User: The target is the phage exclusion lipoprotein Cor from Erwinia rhapontici: MEILRKSLLILVVVSSASCVTNTPPICHNTAHLSRGDYDIPIFDIRQGVNDKEYRSGSVFGYEWVKRGSFTYTGECDKLAYKVTQ

The starting antibody Fv, numbered sequentially along each chain, is: VH: EVQLQESGPSLVKPSQTLSLTCSVTGDSVSSRLWSWIRKFPGNKLEYMGYILSRGTIFYHPSLKSRISITRDTSKNQYYLQLNSVTTEDTATYYCARSVLDYWGQGTSVTVSS VL: DIVLTQSPATLSVTPGDSVSLSCRASQSVSNDLHWYQQKSHESPRLLIKYATHLQSGIPSRFSGSGSGTDFTLSINSVETEDFGMYFCQQDDNEPYTFGGGTKLEIK

Structure prediction before any mutation:
Amino acid sequence: MEILRKSLLILVVVSSASCVTNTPPICHNTAHLSRGDYDIPIFDIRQGVNDKEYRSGSVFGYEWVKRGSFTYTGECDKLAYKVTQ
Amino acid sequence: EVQLQESGPSLVKPSQTLSLTCSVTGDSVSSRLWSWIRKFPGNKLEYMGYILSRGTIFYHPSLKSRISITRDTSKNQYYLQLNSVTTEDTATYYCARSVLDYWGQGTSVTVSS
Amino acid sequence: DIVLTQSPATLSVTPGDSVSLSCRASQSVSNDLHWYQQKSHESPRLLIKYATHLQSGIPSRFSGSGSGTDFTLSINSVETEDFGMYFCQQDDNEPYTFGGGTKLEIK
């Protein structure tokens, strides 16, 4: 029982780490966080329910992040985006 | 450290094509908005256009029939072509990254017979 | 095209003076207004981005204020190295445009 749980946890950690891509970012956004302004690489853009969402690297860990989480999105907002499927 | 450097001819004859190269180190030309700006005699700055990802390009409307901005990601360079130049295209040409936080040194181009 | 009108065209001051430079847009540019310094024979240098954000490495005597159509660059206690040209630039609406500049010169 414990060996299977430990193996699953190790596999989950390895799988999370292996999600990093070599594809360069397509644009950058600025996020204002507690430690100051961060230059955030963006890897894709989609239309969310209410606004655009950005596939965000750096401190966001390659997650889809709402436009409202960024202080500045002017560069990325110039790009075409996919309709959310 | 991000660095940009313009290169190309300093003298071009009227009706010919001006071709400039911006060489970039410390960042990728594929990942950000890259601009061309020129400064005329008399300190007037003009934003000429930009290139961004996924084929997104902007050209100033007054230049759109004569301008081309392209890039080569394998060389980490982007380019300006300006066709059919006249003496009014005499200026210092700059490449820059958005939000114009890194600029090249500038290259002076004279259009003259 | 959005016209940016800078005033005054020339500002003559003594080192130690505090000054304000104006940039007015012909229509709202929100906070998409940036300030640059250009000294003779140098490339422009970004001072303030997005109206109020001091660029990394720029002395704290520089500050920006305003939004919409009226913007100000302030220099508290001008130093000899601050003399040169100052430009505002908007990237809210294409084509992006620059102001005509303010020359800051020694009195």

Advisor: Every structure and outcome here reflects a computed view of the interface, not a lab measurement.

User: VH S31 touches target P25, C27 and H28, while VH R32 hydrogen-bonds to target H28 and forms a salt bridge with D39. Can I order VH S31→T/R32→F without worrying about losing binding?

Advisor: No, predicted binding drops sharply, and no reliable pose emerges. Phenylalanine cannot pair with target D39, a plausible cause, though either swap could contribute.

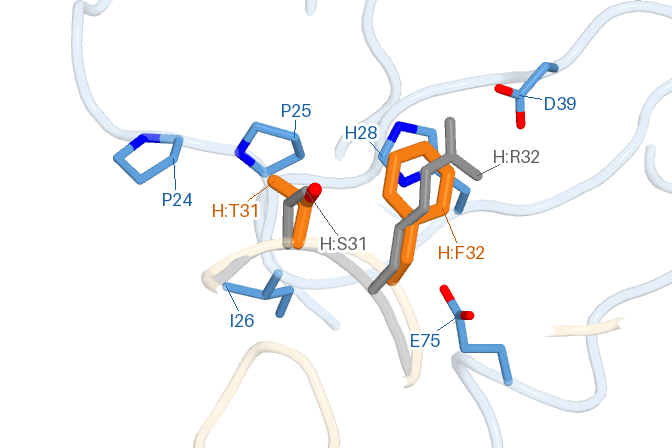
VH S31→T/R32→F is overlaid on the parent's pose near target P25, H28 and D39, with old side chains gray, new ones orange and target residues blue. The close-ups each come from a single predicted structure, whose polar contacts are dashed; a bond that most other predictions lack is treated as absent in the text.

User: VH S53 hydrogen-bonds to the target's I26 backbone and VH S98 to its E75, while VL D91 has no steady partner. Is VH S53→I/S98→G with VL D91→I an improvement or a regression?

Advisor: A large predicted regression, with no settled placement. Both serine hydroxyls disappear, probably taking their hydrogen bonds along.

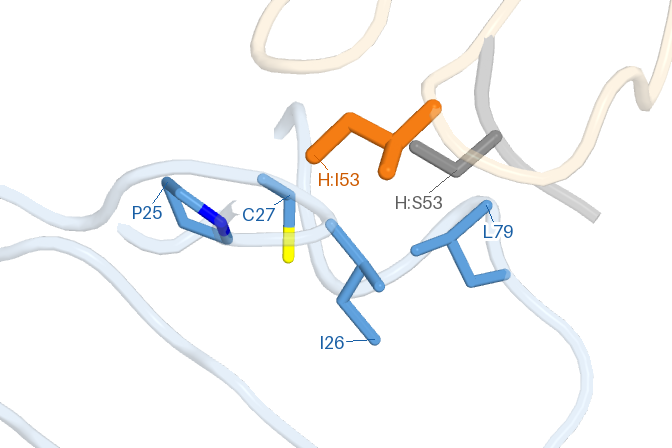
VH S53→I is overlaid near target I26 and C27.

User: VH R32 engages target H28 and D39, and VL Y50 rests against target Y72. Summarise the binding consequence of VH R32→S with VL Y50→V.

Advisor: Greatly reduced binding is predicted, without a dependable pose. Serine is neutral and likely too short to reach target D39, but the swaps' effects cannot be separated here.

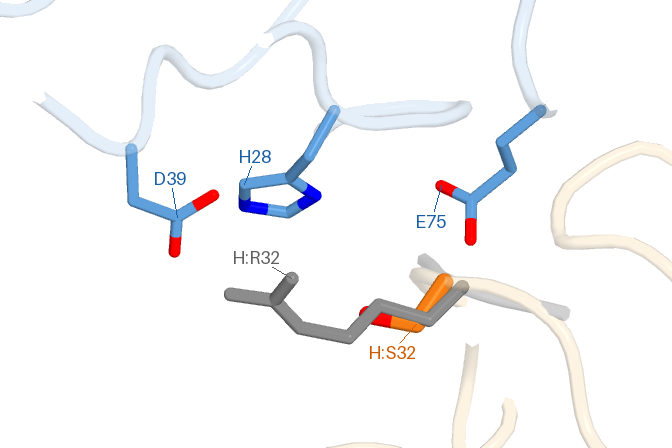
VH R32→S is overlaid near target H28 and D39.

User: VH Y50 lies against target K78, and VH S98 bonds to target E75. Is binding lower or higher after VH Y50→F/S98→L?

Advisor: Much lower, the prediction says, and the docking is uncertain. Leucine may crowd the target's E75 carboxylate while offering it no hydrogen bond.

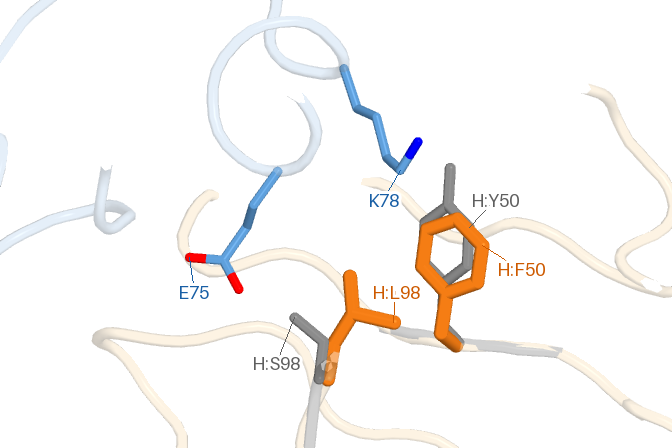
VH Y50→F/S98→L is overlaid near target E75 and K78.

User: VH T56 touches target L79, and VH V99 lacks a steady contact. Can I order VH T56→D/V99→L without risking binding?

Advisor: No, binding is expected to drop. New contacts are uncertain, but a charged aspartate probably suits the target's hydrophobic L79 poorly.

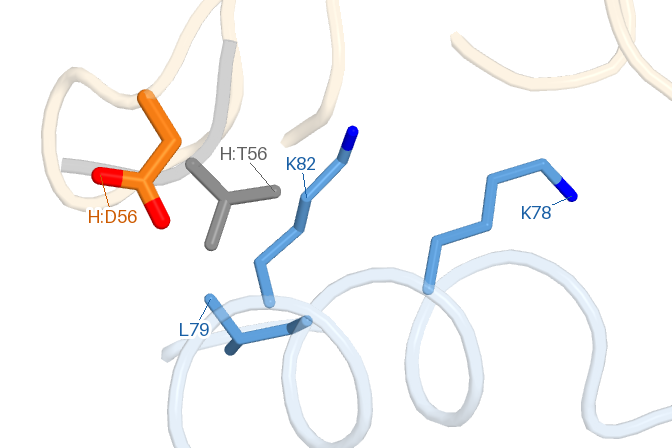
VH T56→D appears beside target K78, L79 and K82.

User: VH S53 and S98 bond to target I26 and E75, respectively. Is VH S53→N/S98→V an improvement or a regression?

Advisor: A large regression in the model, with no convincing pose. Asparagine is polar but may be too long for the backbone bond, and valine has no hydroxyl. The starting design remains the parent.

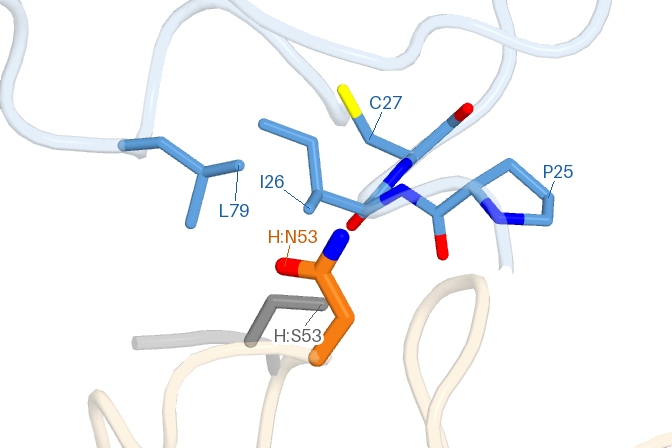
VH S53→N is overlaid near target I26 and C27.

User: VH V99 has no regular partner, while VL Y50 meets target Y72. Summarise the consequence of VH V99→I with VL Y50→V.

Advisor: Greatly enhanced predicted binding, so this variant becomes the parent. Both new side chains nestle against target Y72. VL K49 gains a salt bridge to target D37, VL H53 reaches target T71, and VH S31 bonds to the target's P25 backbone. The smaller valine may let the Y72 ring settle against the longer isoleucine. Since VL Y50→V also accompanies VH R32→S, that earlier loss now points more toward the arginine.

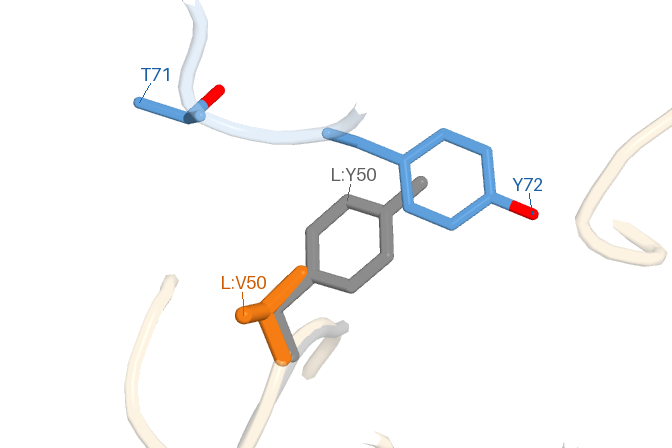
VL Y50→V appears near target T71 and Y72, with the old binder overlaid on the new pose.

User: In this parent, VH Y50 contacts target K78 and VH R54 leans on target I26. Is binding lower or higher after VH Y50→W/R54→G?

Advisor: Lower, as modelled. Tryptophan keeps the contact with target K78, but glycine has no side chain to cover I26, which may explain the loss.

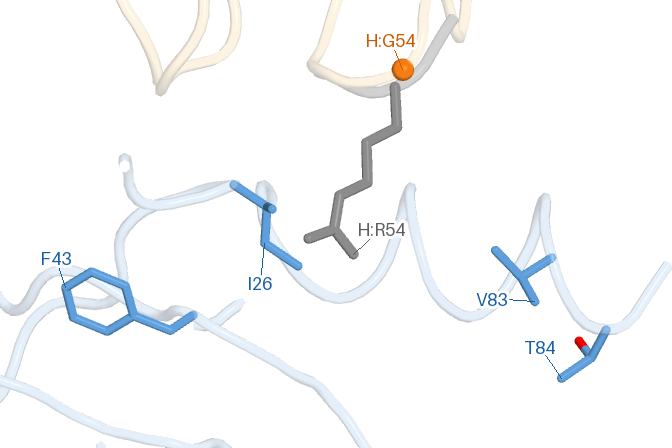
VH R54→G appears with target I26, F43 and V83.

User: VH I99 touches target Y72, VL D91 hydrogen-bonds to it, and VL S56 grazes target D37. Can I order VH I99→M with VL S56→R/D91→Q without losing binding?

Advisor: No, computed binding falls steeply, leaving no trustworthy pose. Changing two partners of target Y72 at once may spoil the fit around its ring.

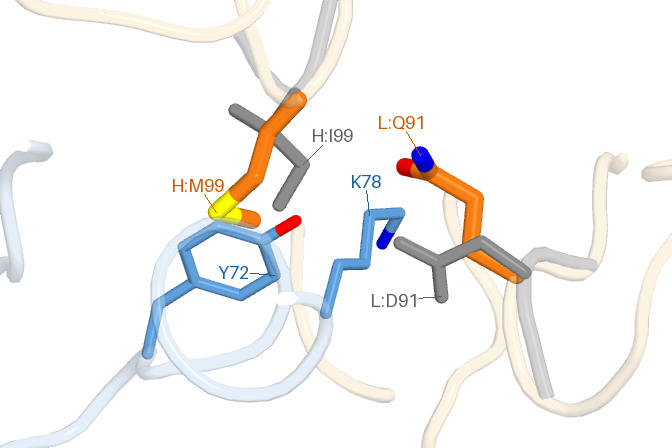
VH I99→M and VL D91→Q are overlaid near target Y72 and K78.

User: VH R32 still holds target H28 and D39, and VH S98 holds target E75. Is VH R32→T/S98→A an improvement or a regression?

Advisor: A severe predicted regression, with the placement unresolved. Threonine lacks the charge and alanine the hydroxyl, so two polar anchors probably go together.

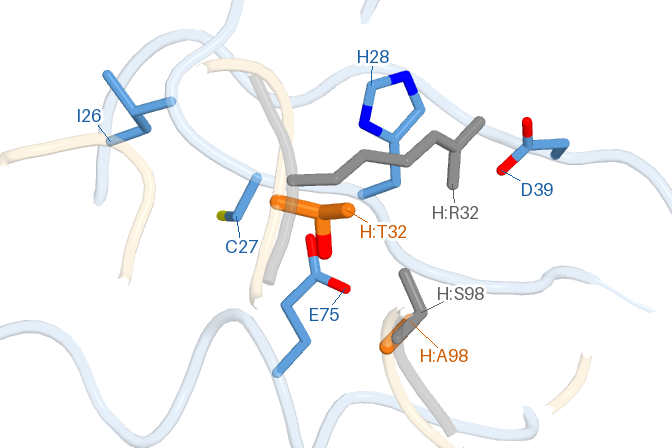
VH R32→T/S98→A is overlaid near target H28, D39 and E75.

User: VH S30 brushes target P25, VH L52 sits against target E75 and L79, and VH T56 skims target K78 and L79. Summarise the consequence of VH S30→D/L52→F/T56→F.

Advisor: Enhanced binding is predicted, making this the parent. VH F52 spans target C27, E75, K78 and L79, and VH F56 covers target L79, K82 and V83, while VH D30 stays peripheral. Target K82 gains a hydrogen bond from VH Y50 and a salt bridge with VL E94. VH R54 loosens from target I26, and VL D91 loses its bond to target Y72. Broader aromatic coverage of the target's helix probably outweighs those losses.

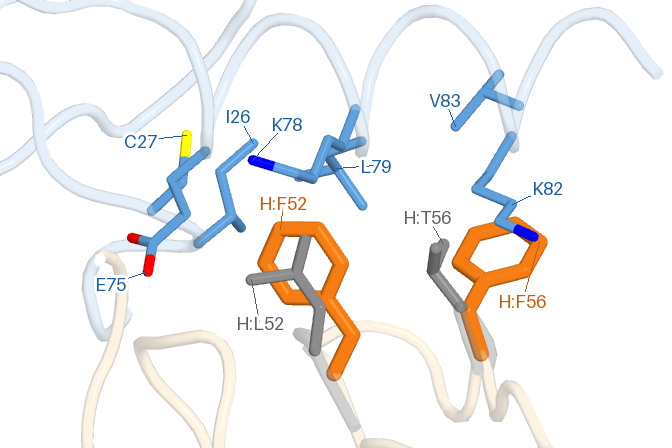
VH L52→F/T56→F appears with target C27, E75, K78, L79, K82 and V83.

User: VH F52 now covers that helix, VH L33 touches target E75 and K78, and VH R32 pairs with target D39. Is binding lower or higher after VH R32→D/L33→T/F52→W?

Advisor: Far lower in the prediction, with no clear docking. Aspartate likely repels target D39, while threonine may give up packing and tryptophan may be too bulky.

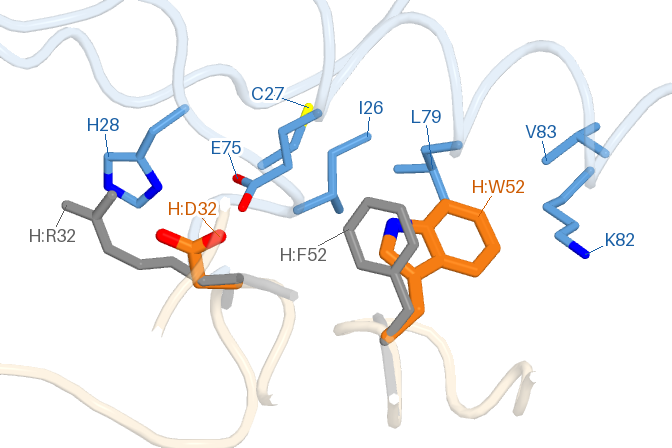
VH R32→D/F52→W is overlaid near target H28, E75 and L79.

User: Framework residue VL K49 lightly contacts target T30 and D37, and VL Y96 lies along target K78. Can I order VL K49→I/Y96→R without sacrificing binding?

Advisor: No, a large drop is expected. The isoleucine only grazes target Y72, and the arginine hardly meets target K78. VL D91 regains its bond to target Y72, but VL E94 switches to target K78, and target K82 loses both polar partners. Placing arginine beside a lysine may upset this charge network.

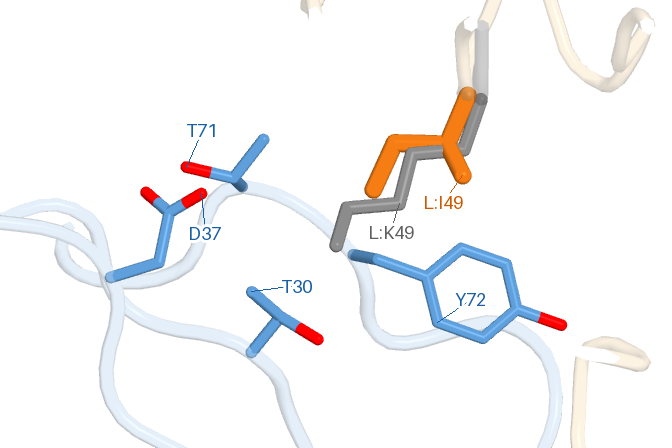
VL K49→I appears among target T30, D37, T71 and Y72.

User: VH F52 contacts target C27, E75, K78 and L79, and VL V50 contacts target Y72. Is reverting both, VH F52→L with VL V50→Y, an improvement or a regression?

Advisor: A large computed regression. Leucine retains only target K78 and L79. VL Y50 and H53 both engage target Y72, but VH I99 loses it, and the bridge from VL E94 to target K82 breaks. The bulky tyrosine may keep Y72 from the isoleucine while leucine underfills its site.

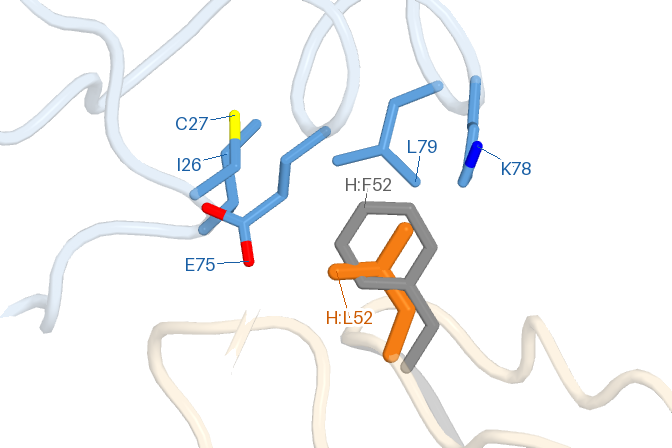
VH F52→L appears with target C27, E75, K78 and L79.

User: VH S31 rests on target P25 and VH L33 on target E75 and K78, and both make backbone hydrogen bonds. Summarise the consequence of VH S31→K/L33→H.

Advisor: Sharply reduced predicted binding, without a credible pose. These bulkier, polar side chains may push the loop's backbone out of bonding position.

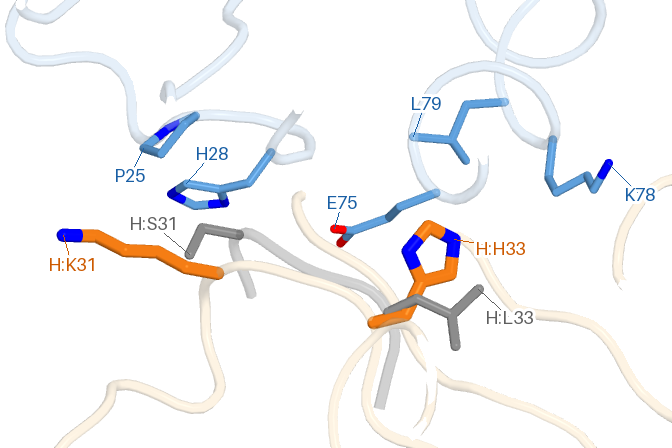
VH S31→K/L33→H appears near target P25, H28, E75 and K78.

User: VH R54 only skims target I26, L79 and V83, while VL H53 bonds to target D37 and touches T71. Is binding lower or higher after VH R54→L with VL H53→Q?

Advisor: Higher, by prediction, and both swaps are kept. Leucine settles against target I26 and L79, and glutamine hydrogen-bonds to the target's T71 backbone. A nonpolar side chain plausibly suits that hydrophobic patch better than arginine, though either swap may drive the gain.

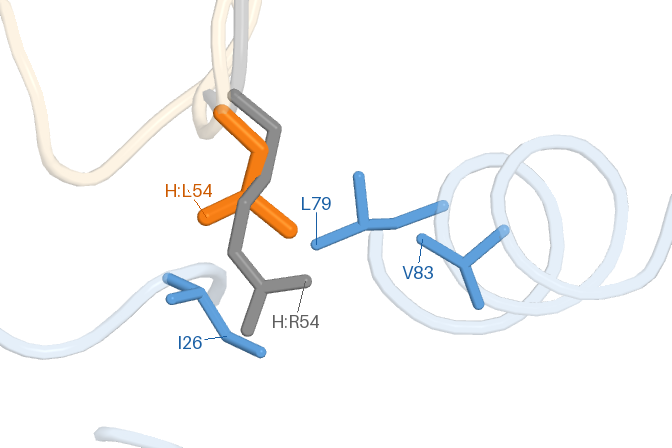
VH R54→L appears beside target I26, L79 and V83.

User: Which design is best overall?

Advisor: That variant, carrying VH S30→D/L52→F/R54→L/T56→F/V99→I and VL Y50→V/H53→Q. Its interface is confidently modelled, and its predicted binding is far better than the starting design's.

Its sequence is: VH: EVQLQESGPSLVKPSQTLSLTCSVTGDSVDSRLWSWIRKFPGNKLEYMGYIFSLGFIFYHPSLKSRISITRDTSKNQYYLQLNSVTTEDTATYYCARSILDYWGQGTSVTVSS VL: DIVLTQSPATLSVTPGDSVSLSCRASQSVSNDLHWYQQKSHESPRLLIKVATQLQSGIPSRFSGSGSGTDFTLSINSVETEDFGMYFCQQDDNEPYTFGGGTKLEIK

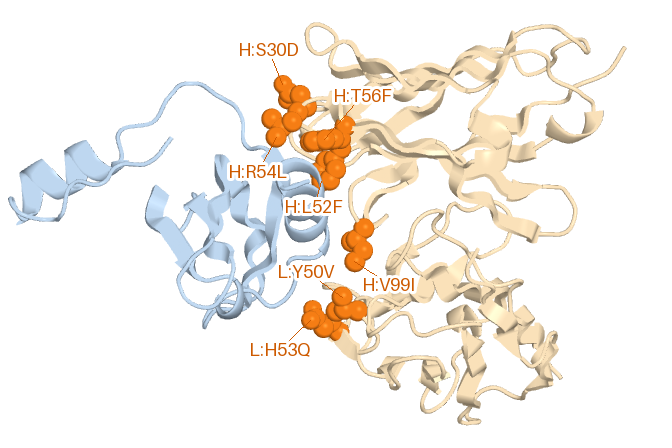
The final complex shows the target in pale blue, the binder in pale orange and the changed side chains as orange spheres.

User: What does this target want from a binder?

Advisor: The predictions favor keeping the polar anchors: VH R32 for target H28 and D39, and small serines at VH 53 and 98 for the target's I26 backbone and E75. VH S31 and L33 add close packing and backbone bonds.

Around them, the predictions favor phenylalanines at VH 52 and 56 on the helix, leucine at VH 54 against target I26 and L79, and branched aliphatic VH I99 and VL V50 at target Y72. VL Q53 bonds to target T71, VL D91 and Y96 meet target K78, and VL E94 and VH Y50 hold target K82.

They disfavor removing the anchors, crowding VH 31 and 33, stripping VH 54 to glycine, and placing an acid at VH 56 or a positive charge at VL 96. Because every variant combines swaps, each single-position preference remains an inference.